# Designing a minibinder against RimM

The target is ribosome maturation factor RimM from Mycoplasmatota, possibly a single domain of it.

Target sequence: MALVPIGKIVNTHGLKGEVRILPSTDFQADRYAPGKTIVLDAPSGRRDLFVISYRPHRGFDLLTFDGIDTIEAAESLKGMTILAEEAAPVRLAKNEYRAAELIGLSVIQGGKTVGAVSGVREFPQGDYLEIRKNDGSSALVPFVDALVPEVDLTARIIVVTEMEGLL

Starting binder sequence: SRKIFKIDLDLKSGKVTAELITEAQAKKSFKEFVKNAVKTYTILKIQLKSAPVEFDGKPAELLIDSFKLKDKKSGKEVIKLYMLIIQDN

A model of the two together, with the target as the first chain:
């Protein structure tokens, strides 16, 4: 199983060993869950850390690890990347898909095929689906639950809610 | 690494505020922005624009999601914006 970055330790927080993480994952509830083992990518080599606590705080995620419970210990981790095994998407995060999984899906609106996904554009606020409509024109739709209630990779379809002017 | 600022415009004062947020917070707030919009409005058009800007003396990118909306009850059309500034360190 390949290890992938899931965040970077950017600072300490408080006196009890919390570290501030700049995340590189959208699955914080899973990736940073208490009881998870993550890998610290230190200059001296990789080592396992066990997550004790996780909480979000004003633009950062805060973690504590087993054995890292003082500010001095936490300071030693600054600048290092945390890694986790690349996993198939946990199905509880149904809106997290690889671009390759989405490209080519038939787009259904109001029970009709209206086009196909031709691409995925990534932005900080989320992914947008590029959709090539049946007439050859293109549209850009935010990939959010309110607009995209269903993705069915078995049937190879994606459902978009009613949105005049874009589809 | 990059910094993300959520931009809010107070229409009464014209005051612009910027709050440093995480990518996860940006995704959550955008999902809530859309969810709240569809409760009251029919979405007529979504338009994403970007432009180079200067922020805090350094180059940055302004991202604007413009939502043209129609109130389901009154039929009144309004525009709502979701805005970010993205800046490399």
């Amino acid at each position: 199983m390949a290890l992938v970055p899931i965040g970077k330790i950017v600072n300490t927080h408080g006196l009890k060993g919390e570290v501030r993480i700049l995340p590189s994952t959208d699955f914080q509830a899973d990736r940073y869950a208490p009881g998870k083992t993550i890998v610290l990518d230190a200059p001296s080599g990789r080592r396992d850390l066990f997550v004790i606590s996780y909480r979000p705080h004003r633009g950062f995620d805060l973690l504590t690890f087993d054995g890292i419970d003082t500010i001095e210990a936490a300071e030693s981790l600054k600048g290092m990347t945390i890694l986790a095994e690349e996993a198939a998407p946990v199905r509880l995060a149904k809106n997290e898909y690889r671009a390759a999984e989405l490209i080519g899906l038939s787009v259904i609106q109001g029970g009709k095929t209206v086009g196909a996904v031709s691409g995925v554009r990534e932005f900080p606020q989320g992914d947008y689906l590029e959709i090539r409509k049946n007439d050859g024109s293109s549209a850009l739709v935010p990939f959010v639950d309110a607009l995209v209630p269903e993705v069915d990779l078995t049937a190879r379809i994606i459902v978009v809610t009613e949105m005049e002017g874009l589809l | 690494s990059r910094k993300i600022f959520k931009i809010d415009l107070d229409l009464k004062s014209g005051k612009v505020t910027a709050e440093l947020i995480t990518e996860a917070q940006a995704k959550k707030s955008f999902k809530e922005f859309v969810k709240n919009a569809v409760k009251t409005y029919t979405i007529l058009k979504i338009q994403l624009k970007s432009a180079p800007v200067e922020f805090d003396g350094k180059p940055a990118e302004l991202l604007i999601d413009s939502f043209k909306l129609k109130d389901k009850k009154s039929g009144k059309e309004v525009i709502k914006l979701y805005m970010l500034i993205i800046q490399d360190n």

Every structure and outcome here comes from computational prediction of the interface, and none has been measured.

## 1. Binder positions 20 and 45

What do p.Leu20Gln and p.Lys45Arg do, when Leu20 makes no steady contact and Lys45 only grazes target Glu164?

They are predicted to be tolerated, with no real gain, so the starting design remains the parent. Neither new residue holds a contact, suggesting that these side chains matter little to the interface.

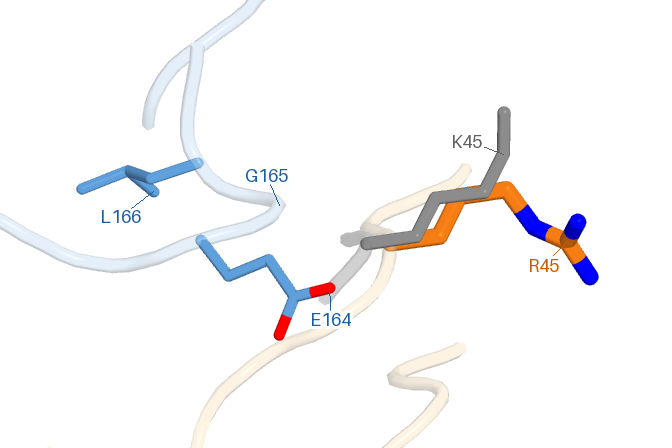
The p.Lys45Arg change by target Glu164, Gly165 and Leu166, with the old side chain gray, the new one orange and target residues blue. These views use one predicted model apiece and draw its polar contacts as dashes; the text counts only contacts that most of the models share.

## 2. Binder positions 65 and 84

Asp65 hydrogen-bonds to target Gln125 and Tyr128, while Leu84, on the next strand, rests against that glutamine. What follows from p.Asp65Ala with p.Leu84Lys?

The design is predicted to bind far more weakly and cannot be placed reliably on the target. Alanine's inability to make those bonds could be responsible, as could lysine's added charge.

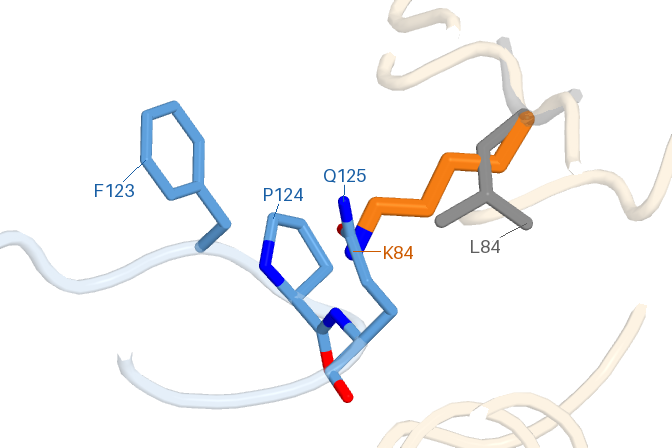
The p.Leu84Lys change, overlaid on the parent's pose, with target Phe123, Pro124 and Gln125.

## 3. Binder positions 27 and 84

Lys27, on the helix, lies against target Gln125 and Gly126. How does p.Lys27Glu fare alongside p.Leu84Ile, which alters another contact with Gln125?

Weaker binding is predicted. Glu27 keeps only target Gln125, Ile84 switches to target Pro124, and binder Ile46 and Leu63 lose contacts. Charge reversal or altered branching may disturb the fit around this loop.

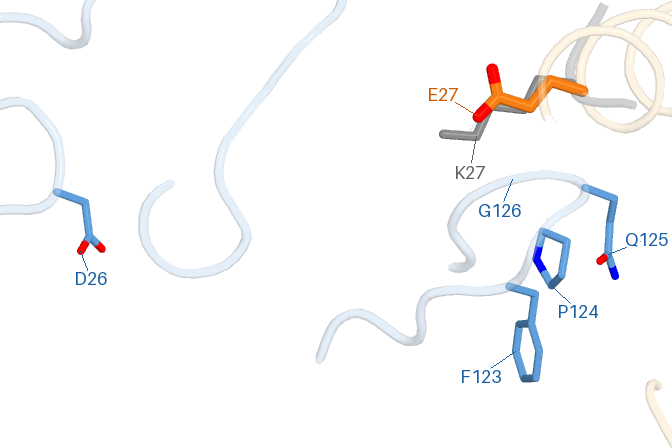
The p.Lys27Glu change with target Asp26 and Phe123 through Gly126.

## 4. Binder positions 27 and 34

What if p.Lys27Glu comes instead with p.Val34Lys, replacing a helix residue that nestles against target Val144 and Leu147?

This pair is predicted to be severely damaging, and no dependable pose emerges. A charged lysine probably suits that hydrophobic patch poorly, though its effect is not isolated.

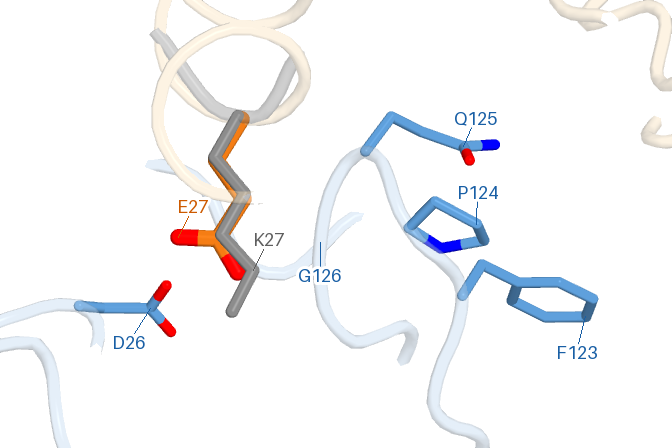
The p.Lys27Glu change, overlaid on the parent's pose, with target Asp26 and Phe123 through Gly126.

## 5. Binder positions 4 and 86

Ile4 and Ile86 reach target Pro124 from different strands. What happens with p.Ile4Lys and p.Ile86Ser?

The design is predicted to bind more weakly, and its placement is uncertain. Proline's ring offers a nonpolar surface, which isoleucines presumably cover better than charged or small polar residues do.

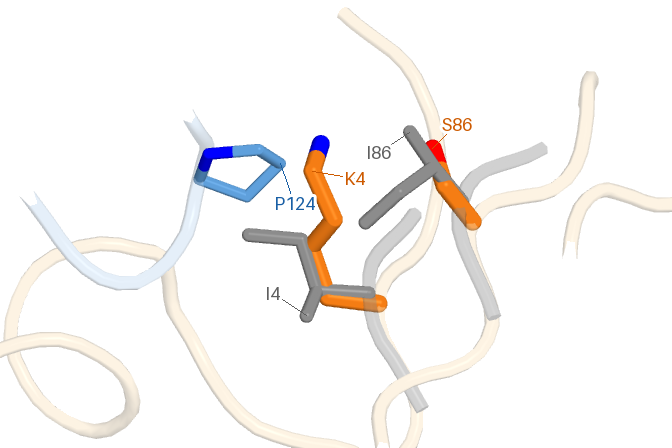
The p.Ile4Lys and p.Ile86Ser changes with target Pro124.

## 6. Binder positions 24 and 30

On the helix, Ala24 has no steady contact, whereas Phe30 sits among target Gln125, Tyr128, Pro142 and Val144. What should we expect from p.Ala24Ile with p.Phe30Tyr?

The pair is predicted to be advantageous, and this design becomes the parent. Tyr30 keeps the ring's contacts and adds a hydrogen bond to target Tyr128, while Ile24 stays off the interface. Binder Ile43 gains packing against target Leu147 and a backbone bond to Gly165, although binder Asp65 loses its bond to target Gln125. The added hydroxyl is a plausible cause, but both changes arrive together.

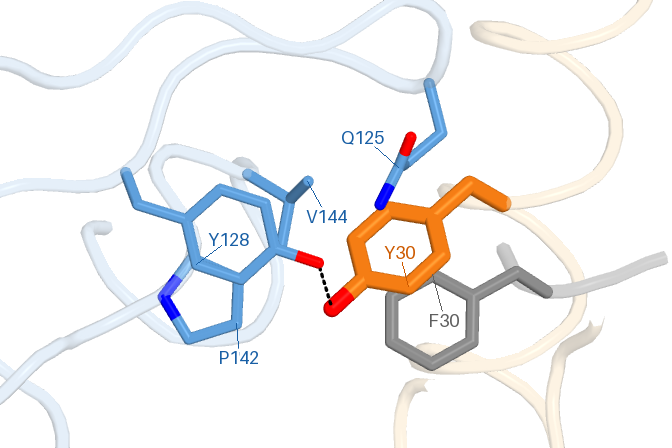
The p.Phe30Tyr change among target Gln125, Tyr128, Pro142 and Val144.

## 7. Binder positions 46 and 47

In the third strand, Ile46 touches target Pro142, and Gln47 has no lasting partner on the target. How do p.Ile46Val and p.Gln47Glu play out?

The design is predicted to bind far more tightly and takes over as parent. Val46 still meets the proline, and Glu47 makes no steady contact, so the local contacts do not explain the gain. Elsewhere, binder Arg2 reaches target Pro124, binder Val38 moves from target Met163 to Glu162, and binder Thr42 hydrogen-bonds to that glutamate's backbone. Perhaps the strand now seats better.

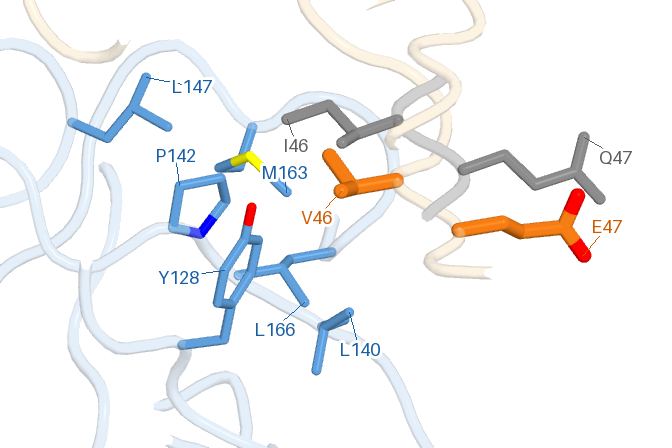
The p.Ile46Val and p.Gln47Glu changes with target Tyr128, Leu140, Pro142, Leu147, Met163 and Leu166.

## 8. Binder positions 48 and 86

Leu48 lies against target Phe123 and Tyr128, and Ile86 against target Pro124. What comes of shortening both, through p.Leu48Val and p.Ile86Val?

Much weaker binding is predicted. Val86 keeps its contact, but Val48 trades target Phe123 for Leu140 and Pro142. The binder shifts, and its Tyr30 no longer packs against target Tyr128 or Val144. Shorter side chains may reach the surface only at the helix's expense.

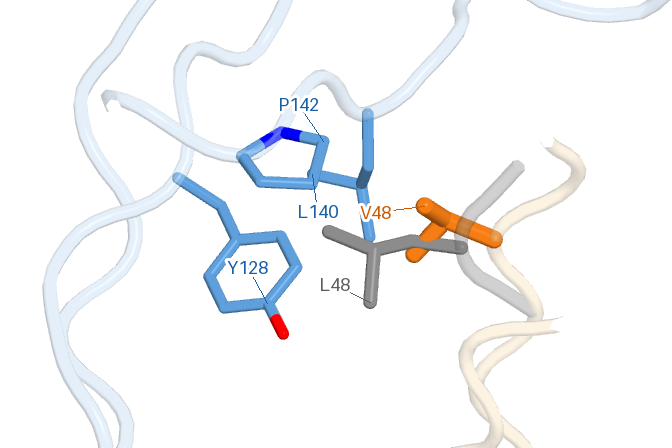
The p.Leu48Val change with target Tyr128, Leu140 and Pro142, the parent overlaid on the variant's pose.

## 9. Binder positions 30 and 43

Ile43 touches target Leu147 and Met163, and its backbone bonds to target Glu162, Glu164 and Gly165. What does p.Ile43Thr do together with p.Tyr30Met, which replaces the ring bonded to target Tyr128?

The combination is predicted to be highly damaging. The binder moves, and neither new residue keeps a steady contact. Threonine has the same backbone, so the parent's backbone bonds probably depend on side-chain packing at one or both sites.

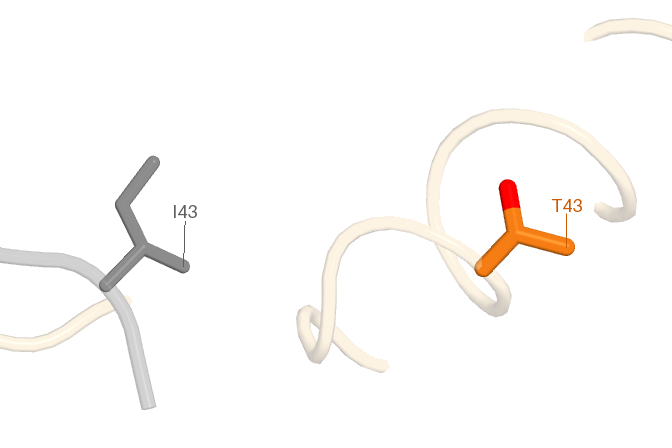
The p.Ile43Thr change, with the parent overlaid on the variant's pose.

## 10. Binder positions 44 and 48

Leu44 leans on target Glu164, and Leu48 on target Phe123 and Tyr128. Where do p.Leu44Ser and p.Leu48Ser lead?

They lead to far weaker predicted binding. In an altered pose, Ser44 only brushes target Met163 and Glu164, Ser48 exchanges target Phe123 for Leu140, and binder Tyr30 loses much of its packing. Serine seems too small and polar to replace leucine in at least one place.

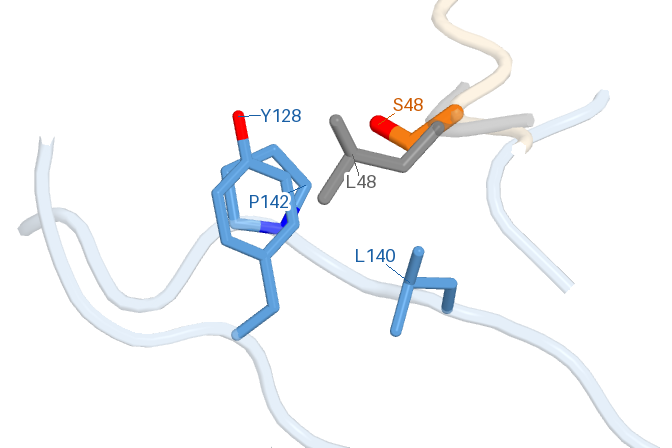
The p.Leu48Ser change with target Tyr128, Leu140 and Pro142, the parent overlaid on the variant's pose.

## 11. Binder positions 30 and 84

Tyr30 bonds to target Tyr128, and Leu84 touches target Gln125. How does the design respond to p.Tyr30Phe and p.Leu84Phe?

It is predicted to bind much more weakly. Phe30 keeps the packing without the hydrogen bond. Phe84 touches target Pro124 and Gln125, while binder Tyr82 loses that glutamine and the third strand loses bonds to target Glu164 and Gly165. Either the missing hydroxyl or crowding at 84 could contribute.

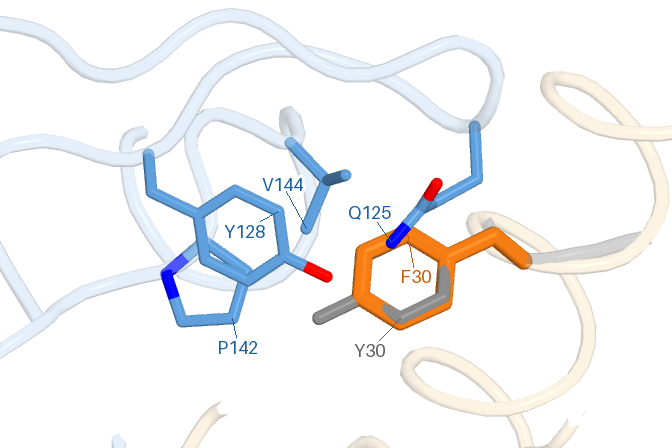
The p.Tyr30Phe change among target Gln125, Tyr128, Pro142 and Val144.

## 12. Binder positions 48 and 72

Leu48 meets target Phe123 and Tyr128, and Lys72, in a loop, forms a salt bridge with target Glu162. What about p.Leu48Phe with p.Lys72Arg?

These changes are predicted to be strongly damaging. Phe48 keeps its partners and adds target Leu140, but the helix loses contacts and Arg72 makes no salt bridge. The larger ring may prop the helix away, and keeping a charge need not keep its pairing.

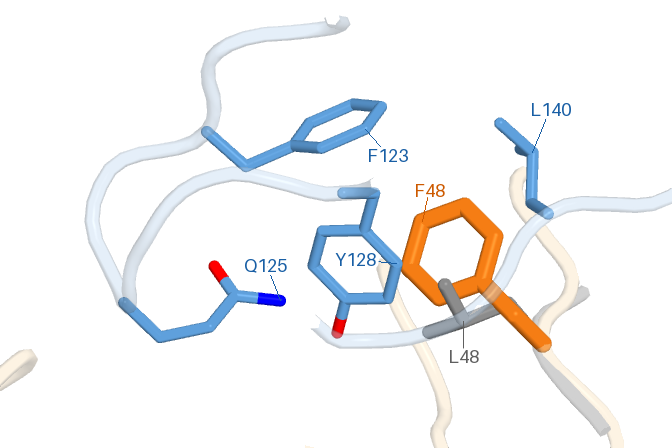
The p.Leu48Phe change with target Phe123, Gln125, Tyr128 and Leu140, the parent overlaid on the variant's pose.

## 13. Binder positions 65 and 84

Asp65 both touches and hydrogen-bonds to target Tyr128, while Leu84 meets target Gln125. What is the effect of p.Asp65Leu with p.Leu84Tyr?

Predicted binding is far weaker, with no trustworthy arrangement of the complex. Leucine's side chain cannot hydrogen-bond and tyrosine may be too bulky at 84, so either could be at fault.

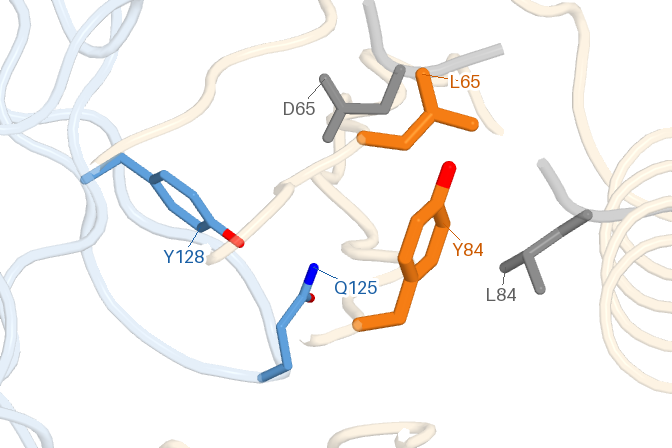
The p.Asp65Leu and p.Leu84Tyr changes with target Gln125 and Tyr128.

## 14. Binder positions 63 and 86

From the sheet, Leu63 contacts target Phe123 and Ile86 contacts target Pro124. How do p.Leu63Val and p.Ile86Leu compare?

The design is predicted to bind far more weakly. Both new residues keep their partners, so these contacts offer no explanation. However, binder Arg2 loses target Pro124, and binder Val38 and Thr42 lose target Glu162, hinting that small differences in shape spread across the interface.

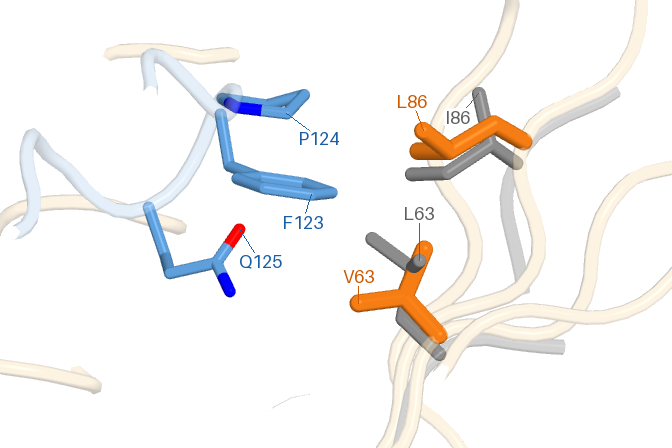
The p.Leu63Val and p.Ile86Leu changes with target Phe123, Pro124 and Gln125.

## 15. Binder positions 27 and 82

Lys27 now lies along target Pro124 and Gln125, and Tyr82 meets the same glutamine from the sheet. What do p.Lys27His and p.Tyr82Leu bring?

They are predicted to be very damaging, leaving the binder's position unresolved. The target loop may need lysine's long chain, tyrosine's broad ring, or both.

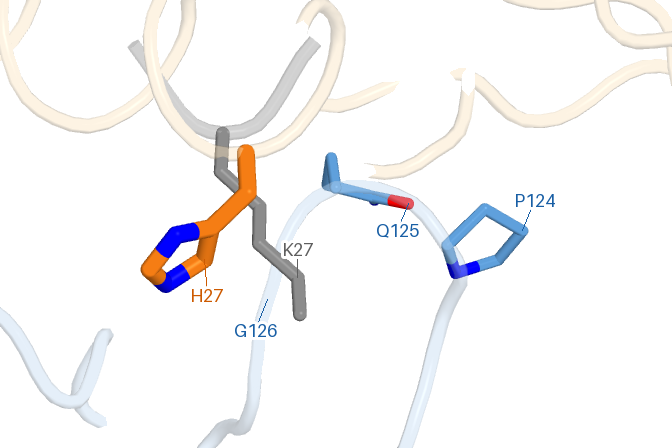
The p.Lys27His change with target Pro124, Gln125 and Gly126.

## 16. Binder positions 30 and 63

Tyr30 spans target Gln125, Tyr128, Pro142 and Val144, and Leu63 touches target Phe123. What results from p.Tyr30Met with p.Leu63Trp?

Binding is predicted to weaken greatly. Trp63 still meets target Phe123, but Met30 retains only target Gln125. A flexible chain probably cannot fill the ring's place, though tryptophan's bulk may also matter.

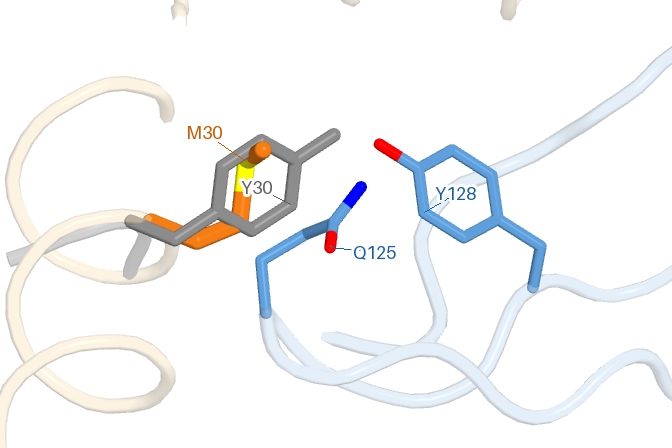
The p.Tyr30Met change with target Gln125 and Tyr128, the parent overlaid on the variant's pose.

## 17. Binder positions 30 and 65

Tyr30 and Asp65 both hydrogen-bond to target Tyr128. What happens under p.Tyr30Phe and p.Asp65Thr?

The pair is predicted to be tolerated, about level with the parent, which stays. Phe30 preserves the ring's packing, and Thr65 supplies a hydrogen bond to target Tyr128. One polar partner may therefore suffice. This points toward Phe84 as the trouble in design 11, unless threonine compensates here.

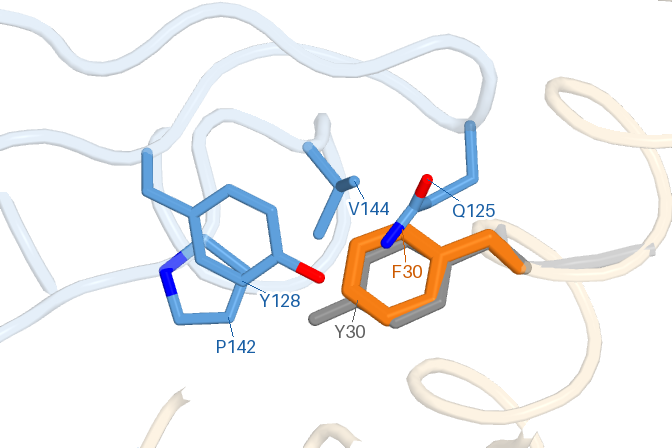
The p.Tyr30Phe change with target Gln125, Tyr128, Pro142 and Val144.

## 18. Binder positions 2 and 65

Arg2, in the first strand, rests on target Pro124, and Asp65 bonds to target Tyr128. How do p.Arg2Gln and p.Asp65Leu fare?

The design is predicted to bind much more weakly, without a convincing pose. As in designs 2 and 13, position 65 becomes nonpolar, which suggests that its hydrogen bond matters, although each case includes another change.

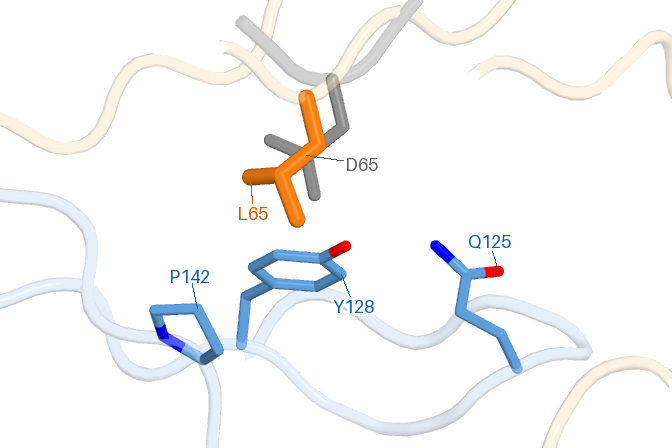
The p.Asp65Leu change with target Gln125, Tyr128 and Pro142.

## What the target wants from a binder

Design 7 is the best overall. It carries p.Ala24Ile, p.Phe30Tyr, p.Ile46Val and p.Gln47Glu, and is predicted to bind far more tightly than the start, through a confidently modelled interface.

Final binder sequence: SRKIFKIDLDLKSGKVTAELITEIQAKKSYKEFVKNAVKTYTILKVELKSAPVEFDGKPAELLIDSFKLKDKKSGKEVIKLYMLIIQDN

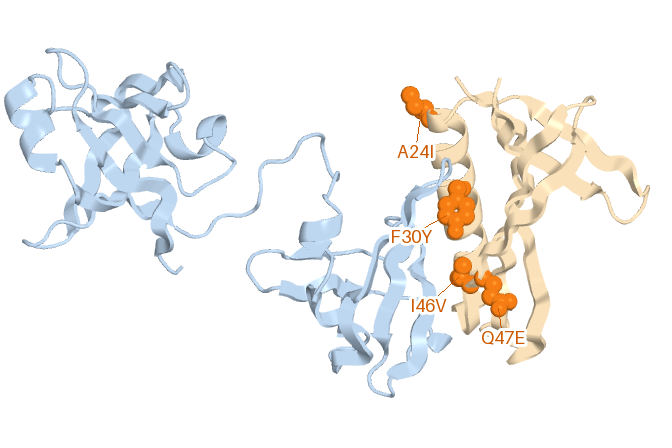
The final complex, with the target pale blue, the binder pale orange and side chains that differ from the start as orange spheres.

Because the changes come in pairs, preferences at single positions are inferences. The predictions favor an aromatic ring at binder position 30, against target Gln125, Tyr128, Pro142 and Val144, with a small hydrogen-bonding residue, aspartate or threonine, at binder position 65. They also favor closely fitted aliphatic side chains: binder Leu48 and Leu63 on target Phe123, Ile4 and Ile86 on target Pro124, Val46 on target Pro142, and Val34 and Ile43 on target Leu147.

Around these, the favored design keeps binder Lys27, Tyr82 and Leu84 against target Gln125. Its Thr42 and Ile43 bond to the target backbone from Glu162 to Gly165, and its Lys70 and Lys72 form salt bridges with target Glu164 and Glu162, respectively.

The predictions disfavor charged or small polar residues at the hydrophobic contacts, methionine at binder position 30, nonpolar residues at 65, and aromatic bulk at 48, 63 or 84. Even swaps among leucine, isoleucine and valine deserve caution near target Phe123 and Pro124.